Designing a minibinder against a putative acyl-CoA thioester hydrolase from Nitrososphaerota

Target sequence, possibly a single domain of the protein: MMSILTNEFQPPQDKPKKTVQESEAETTIVMLPSDANPLGNVFGGMILKYVDLLAGLVAKRHAGHANIVTASIDSMTFLKPVYIGNALILKARINYVRRSSMEAEVKIVAEDLNSSLKVHTGTAYVTLVALDEKGKPTEVPQLRLRDEDEKRRFLEGQTRMETRLKNRKR

Starting minibinder, 82 residues: MTEAQREAVAEGRRQVDEAVARARARLAAGDEGPIPIDISVELEDWSGPNLVSDMLGEVGERTDHPEVVVDIELFPADDERI

Here is the predicted structure of the unmutated complex.
């Protein structure tokens, strides 16, 4: 069976391409008492806020535009509690790109600094859109896919976006 | 903010309140499976502030349980633009 990726994902010959590695990012944040919410734990809105910020950063690196907006976020909820004094490790990359929209994947890891144990607490998929100075969607570089893992993630991201469009109520 | 943006904020808050109430009821009833919170708001002008980020923060503060799955989107009426 011929790969459908070869014909459907090839960009026009003269459009810019960027690799996943050119935009990816990681950050580590120590959870302070000021990061606690009314439940006495650090998580929820604060964690998702950092997820959104890092996703925006990698999308900005890819697009090269000043205006990046978040169009959607879909979180995985196997999150375990994160406590004051944990290190929150976020690892973000671009999975999939359309004309103006990009899907970022953010891996969420909590580290207990006393034991050095790390727990993968969840993964979020964030859709970001590049806007021009007039606030209208604008074209972003295509992804240069370098290996089978990147191709798999691209197809999975395409599927997630197509499913979202099919399920949208009008 | 424009009128349309204010209306989107109000609609988003309404959906958050309903979704949180449903999630809390399922958790209180002992539901152990993934409990979805799905919020979808239509807005044409995306140049405003972080509406998705604001809804994420509120959901996280009010339903911060490991069994809750969050899906929040903001969409235009015409998807051809993206």
């Amino acid at each position: 069976m011929m790969s459908i990726l070869t014909n459907e994902f090839q960009p026009p010959q003269d459009k810019p391409k960027k690799t996943v590695q050119e935009s990816e990012a990681e950050t580590t944040i120590v959870m302070l008492p000021s990061d606690a919410n009314p439940l006495g734990n650090v998580f929820g809105g604060m964690i998702l806020k950092y997820v959104d910020l890092l996703a925006g950063l990698v999308a900005k690196r890819h697009a090269g535009h000043a205006n990046i907006v978040t169009a959607s976020i879909d979180s995985m909820t196997f999150l375990k509690p994160v406590y004051i004094g944990n290190a929150l490790i976020l690892k973000a990359r671009i999975n999939y790109v359309r004309r103006s929209s990009m899907e970022a994947e953010v891996k969420i890891v909590a580290e207990d600094l006393n034991s050095s144990l790390k727990v993968h607490t969840g993964t979020a998929y964030v859709t970001l859109v590049a806007l021009d100075e007039k606030g209208k969607p604008t074209e972003v570089p295509q992804l240069r896919l370098r290996d089978e893992d990147e191709k798999r993630r691209f197809l999975e991201g395409q599927t997630r976006m197509e499913t979202r469009l099919k399920n949208r109520k009008r | 903010m424009t009128e349309a943006q204010r209306e989107a904020v109000a609609e988003g808050r309404r959906q958050v309140d309903e979704a949180v109430a449903r999630a809390r009821a399922r958790l209180a009833a002992g539901d152990e499976g993934p409990i979805p919170i799905d919020i979808s708001v239509e807005l044409e002008d995306w140049s405003g502030p972080n509406l998705v980020s604001d809804m994420l923060g509120e959901v996280g503060e009010r339903t911060d349980h490991p069994e809750v799955v969050v899906d929040i989107e903001l969409f235009p009426a015409d998807d051809e633009r993206i």

The site centers on a target strand. The binder's second strand runs alongside it, with binder V70, I72 and L74 making backbone hydrogen bonds to target S75, I73 and A71. The binder's second helix meets target L48, D52 and T70, and its tail reaches target R99 to S101. Every structure and binding effect here comes from predicted complexes and their computed interfaces, not from measurement. Each design is compared with the current lead, initially the starting sequence, and all swaps are in the binder.

What does D71F do in the binder's second strand?

Result: Computed binding goes up, and the swap is carried forward. Binder D71 forms a salt bridge with target R164 but also lies against the negative target D74. Phenylalanine touches both while carrying no charge. Relief from repulsion, together with a broad ring for packing, probably outweighs the lost salt bridge.

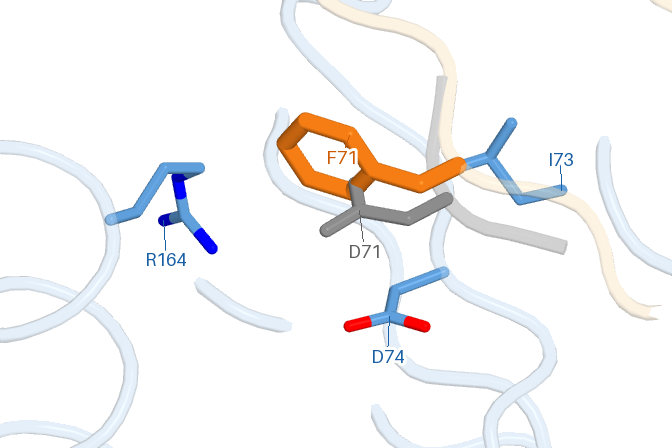
D71F, with the old side chain in gray, the new one in orange, and target I73, D74 and R164 in blue. Throughout, dashed lines are the polar contacts of just the one model drawn; the description keeps to bonds found in a majority of the models.

How does V70L, one position earlier, fare?

Result: It brings a large predicted loss and is dropped. Binder V70 rests against target L48 and hydrogen bonds through its backbone to target S75. With leucine, the binder cannot be placed reliably. Valine is short and well suited to strands, so a longer side chain may crowd the pairing.

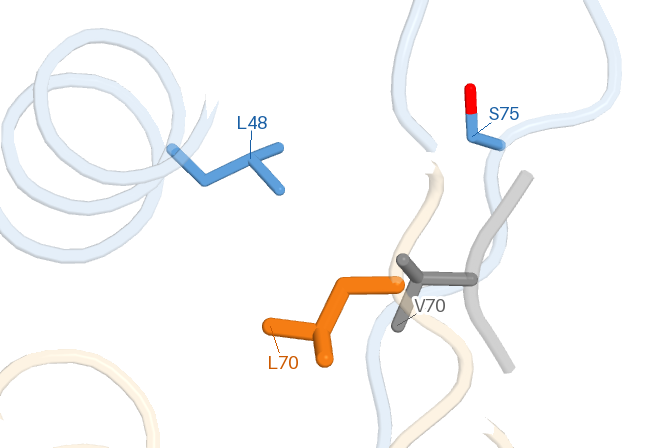
V70L with target L48 and S75.

What follows from D64W, in the loop after the second helix?

Result: The design ranks far lower, and the current lead stands. Binder D64 lies against target F43, which might seem a natural partner for tryptophan, yet no dependable complex emerges. The large ring may not fit, or the loop may need aspartate to hold its shape.

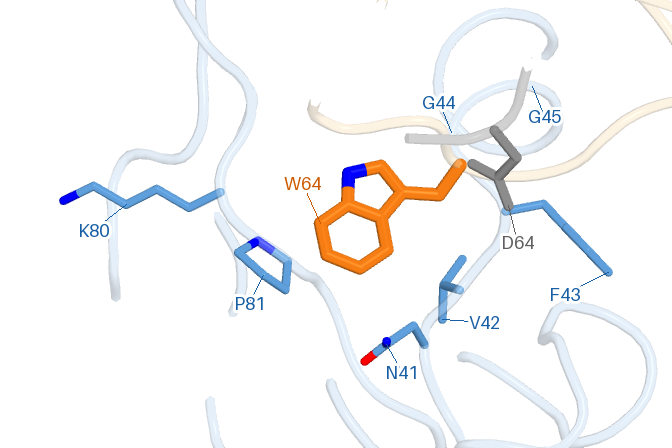
D64W laid onto the earlier design's pose, with target residues including F43, G44 and G45.

What happens when the strand takes F71D and I72A together?

Result: Computed binding goes down sharply, and neither swap is kept. Binder F71 contacts target D74 and R164, while binder I72 meets target I73 through both packing and a backbone hydrogen bond. The variant has no well-defined binding mode. Since F71D only restores the starting residue, which supports a modelled interface, the further damage probably comes from removing the hydrophobic bulk of I72.

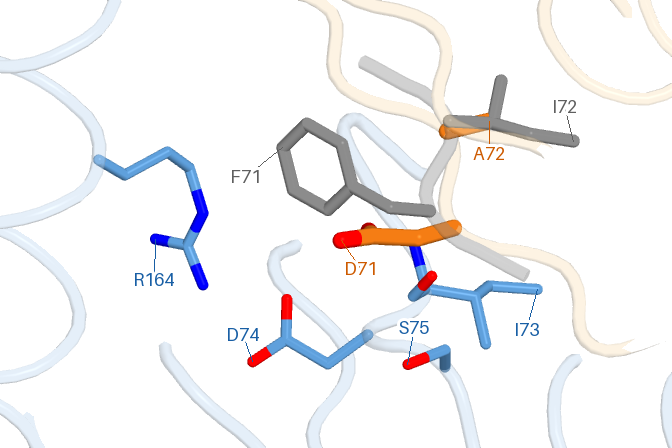
F71D and I72A with target I73, D74, S75 and R164.

What is the effect of E73K, further along the strand?

Result: This design is expected to be a much weaker binder, so E73 stays. The glutamate touches target S72 and forms a salt bridge with target R168. Lysine leaves the binder's placement uncertain, plausibly because it turns attraction into repulsion beside an arginine-rich patch.

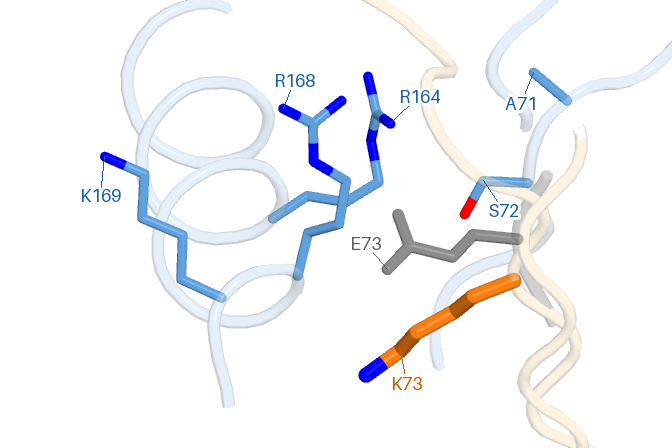
E73K with target A71, S72, R164, R168 and K169.

How does P66I, in the loop leading into that strand, compare?

Result: It is strongly disfavored by the calculation and set aside. Binder P66 only grazes target F78, so its contacts do not explain why the isoleucine variant lacks a credible docked structure. Proline's restricted backbone may help steer the loop into the strand.

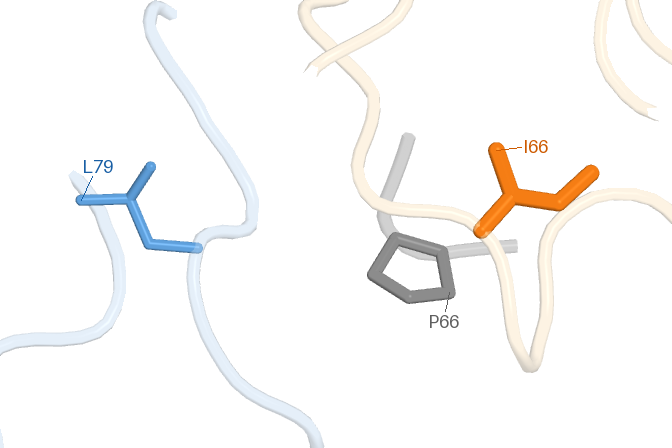
P66I with target L79.

What does V52S do in the second helix?

Result: Computed binding goes down, and valine stays. Binder V52 covers target T70, A71 and S72. Serine hydrogen bonds to the backbone of target T70 but touches only that residue. Elsewhere, binder S53 loses a hydrogen bond to target T70 and binder V70 loses one to target S75, while binder W46 and P66 gain contact with target L131 and P81, respectively. The gains apparently do not make up for the lost packing and bonds.

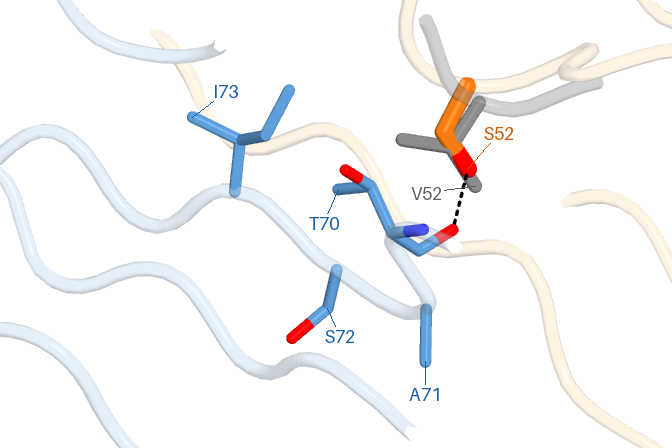
V52S with target T70, A71, S72 and I73.

Back in the loop after that helix, how does D64M fare?

Result: The predicted loss is large, and the current lead is unchanged. Methionine replaces the aspartate next to target F43, and no trustworthy arrangement results. A flexible hydrophobic chain and a rigid aromatic ring both fare badly here, suggesting that aspartate's small size or polarity matters.

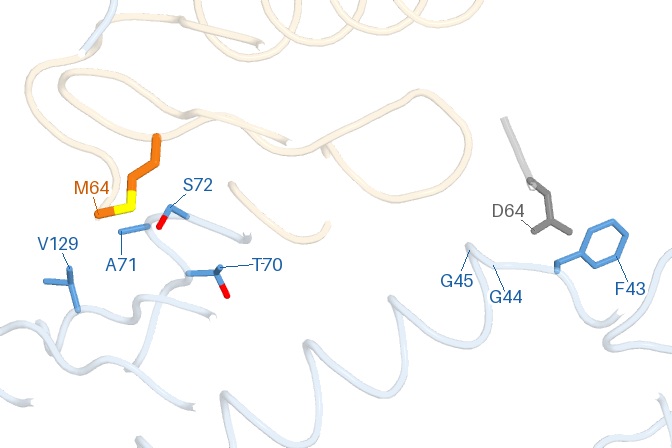
D64M laid onto the earlier design's pose, with target residues including F43, G44 and G45.

What comes of S47L, in the loop before the second helix?

Result: The design ranks far lower and is dropped. Binder S47 sits against target G135, and with leucine the complex is no longer predicted with confidence. Glycine lets a neighbor approach the backbone closely, so there may be room only for a small side chain.

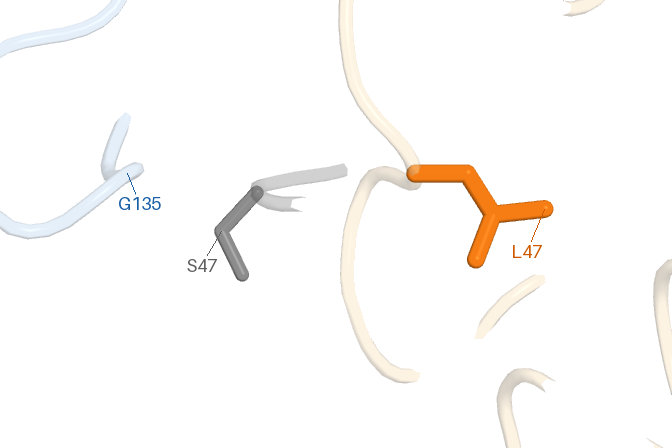
S47L laid onto the earlier design's pose, with target G135.

What does E67Q do, just ahead of the second strand?

Result: This design is expected to be a stronger binder and becomes the current lead. Neither glutamate nor glutamine makes lasting contact with the target, so direct contacts do not explain the gain. Binder E73 does add packing against target R168, and removing a negative charge may adjust the loop and strand indirectly.

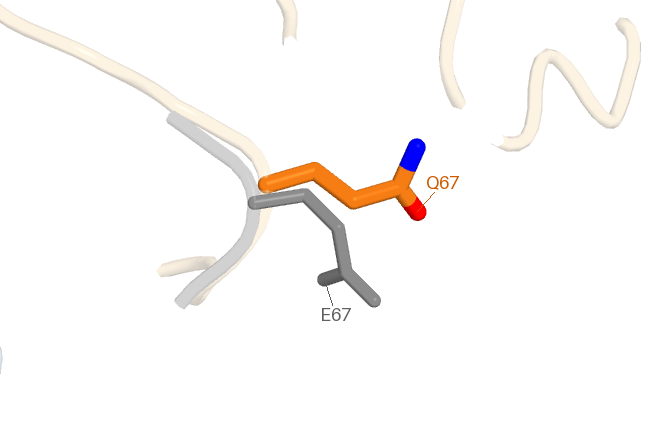
E67Q, with no target residue close enough to be drawn.

How does L74A, in the second strand, compare?

Result: Computed binding is about the same, and the current lead stands. Leucine and alanine make the same backbone hydrogen bond with target A71. This position seems to work through its main chain, with little need for leucine's bulk.

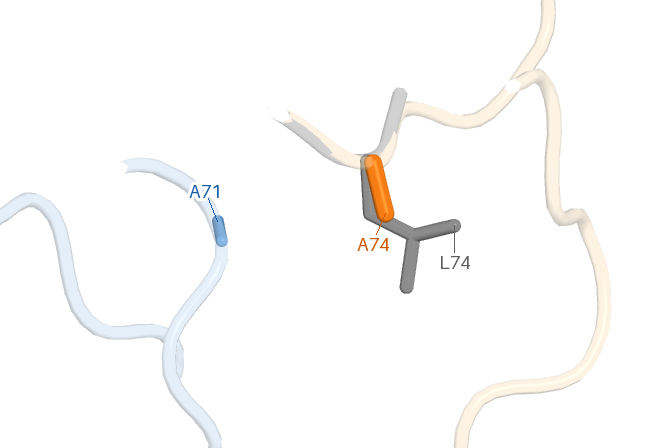
L74A with target A71.

What is the effect of G60A in the second helix?

Result: The design ranks about level with the current lead and is not adopted. Binder G60 only brushes target G45, whereas alanine settles against it. Meanwhile, binder E73 loses its packing against target R168, so the small changes may cancel.

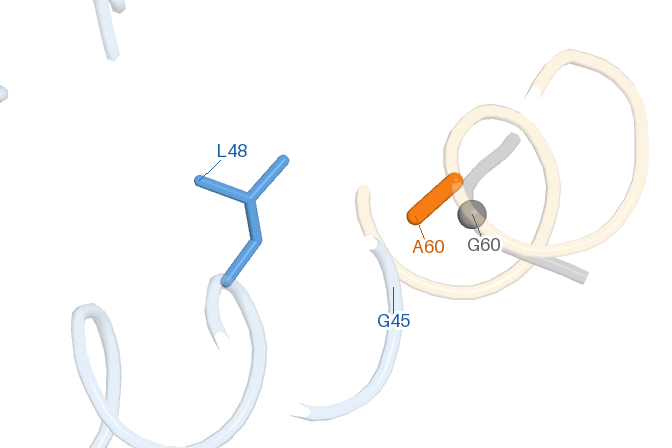
G60A with target G45 and L48.

What happens when L74A is paired with R81A in the tail?

Result: The pair is favored by the calculation, and both swaps enter the current lead. Binder A74 keeps the backbone hydrogen bond to target A71, and binder A81 keeps the one to target R99. Binder V69 gains contact with target F78, while binder W46 loses contact with target V129. L74A alone is neutral, which points to R81A or to the combination. Removing a positive charge near target R98 and R99 may ease repulsion.

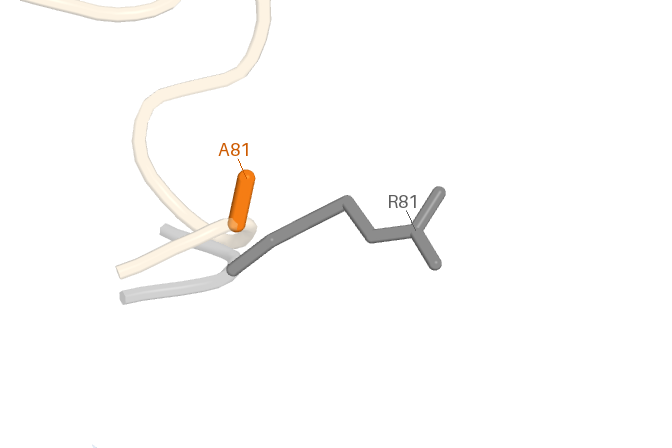
R81A, with no target residue close enough to be drawn.

What follows from L56A in the helix together with A74G in the strand?

Result: Computed binding goes down steeply, and neither swap is kept. Binder L56 spans target L48, D52 and I73, but alanine reaches only L48. Binder G74 retains the backbone bond to target A71. The binder shifts, bringing its V52 against target I73 and its I82 against target R99, while its S47, V69 and F71 lose contact with target G135, F78 and R164, respectively. Thinner packing under the helix and a more flexible strand could each contribute, and this design cannot separate them.

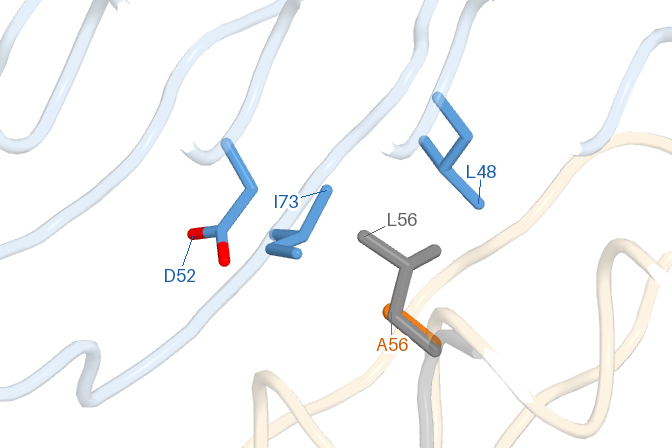
L56A with target L48, D52 and I73.

How do V52N in the helix and V70I in the strand fare together?

Result: They bring a large predicted loss and are set aside. Binder V52 covers target T70 to S72, and binder V70 pairs with target S75, but the variant has no reliable placement. Asparagine may repeat serine's trouble as a polar group at a packing position, and isoleucine may, like leucine, be too large. Neither swap can be blamed alone.

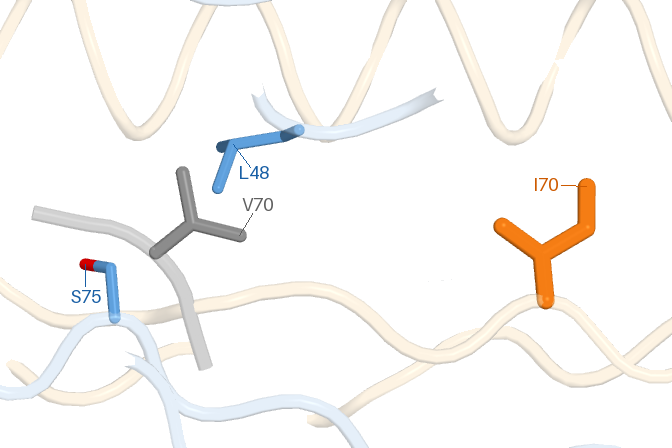
V70I laid onto the earlier design's pose, with target L48 and S75.

The best design overall carries E67Q, D71F, L74A and R81A. It is expected to be a much stronger binder than the start, and its interface is predicted with confidence.

Final sequence: MTEAQREAVAEGRRQVDEAVARARARLAAGDEGPIPIDISVELEDWSGPNLVSDMLGEVGERTDHPQVVVFIEAFPADDEAI

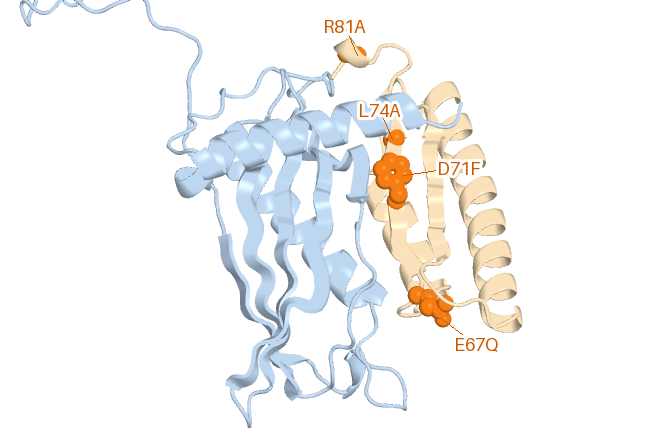
The whole final complex, with the target in pale blue, the binder in pale orange and the side chains that differ from the start as orange spheres.

For this target, the predictions favor a binder strand that pairs through positions 70, 72 and 74 with target S75, I73 and A71. Along it they prefer compact valine at 70, uncharged phenylalanine at 71 against target D74 and R164, hydrophobic isoleucine at 72, and glutamate at 73 facing target R168. Alanine is enough at 74. The binder's helix adds hydrophobic packing through V52 and, probably, L56.

In the binder's loops, the predictions favor small S47, polar D64, rigid P66 and neutral Q67, with alanine at 81 in a tail that holds target R99 to S101 through its backbone. They disfavor like charges facing each other, a polar residue at binder position 52, a larger side chain at 70, and bulky hydrophobic replacements at 47, 64 and 66.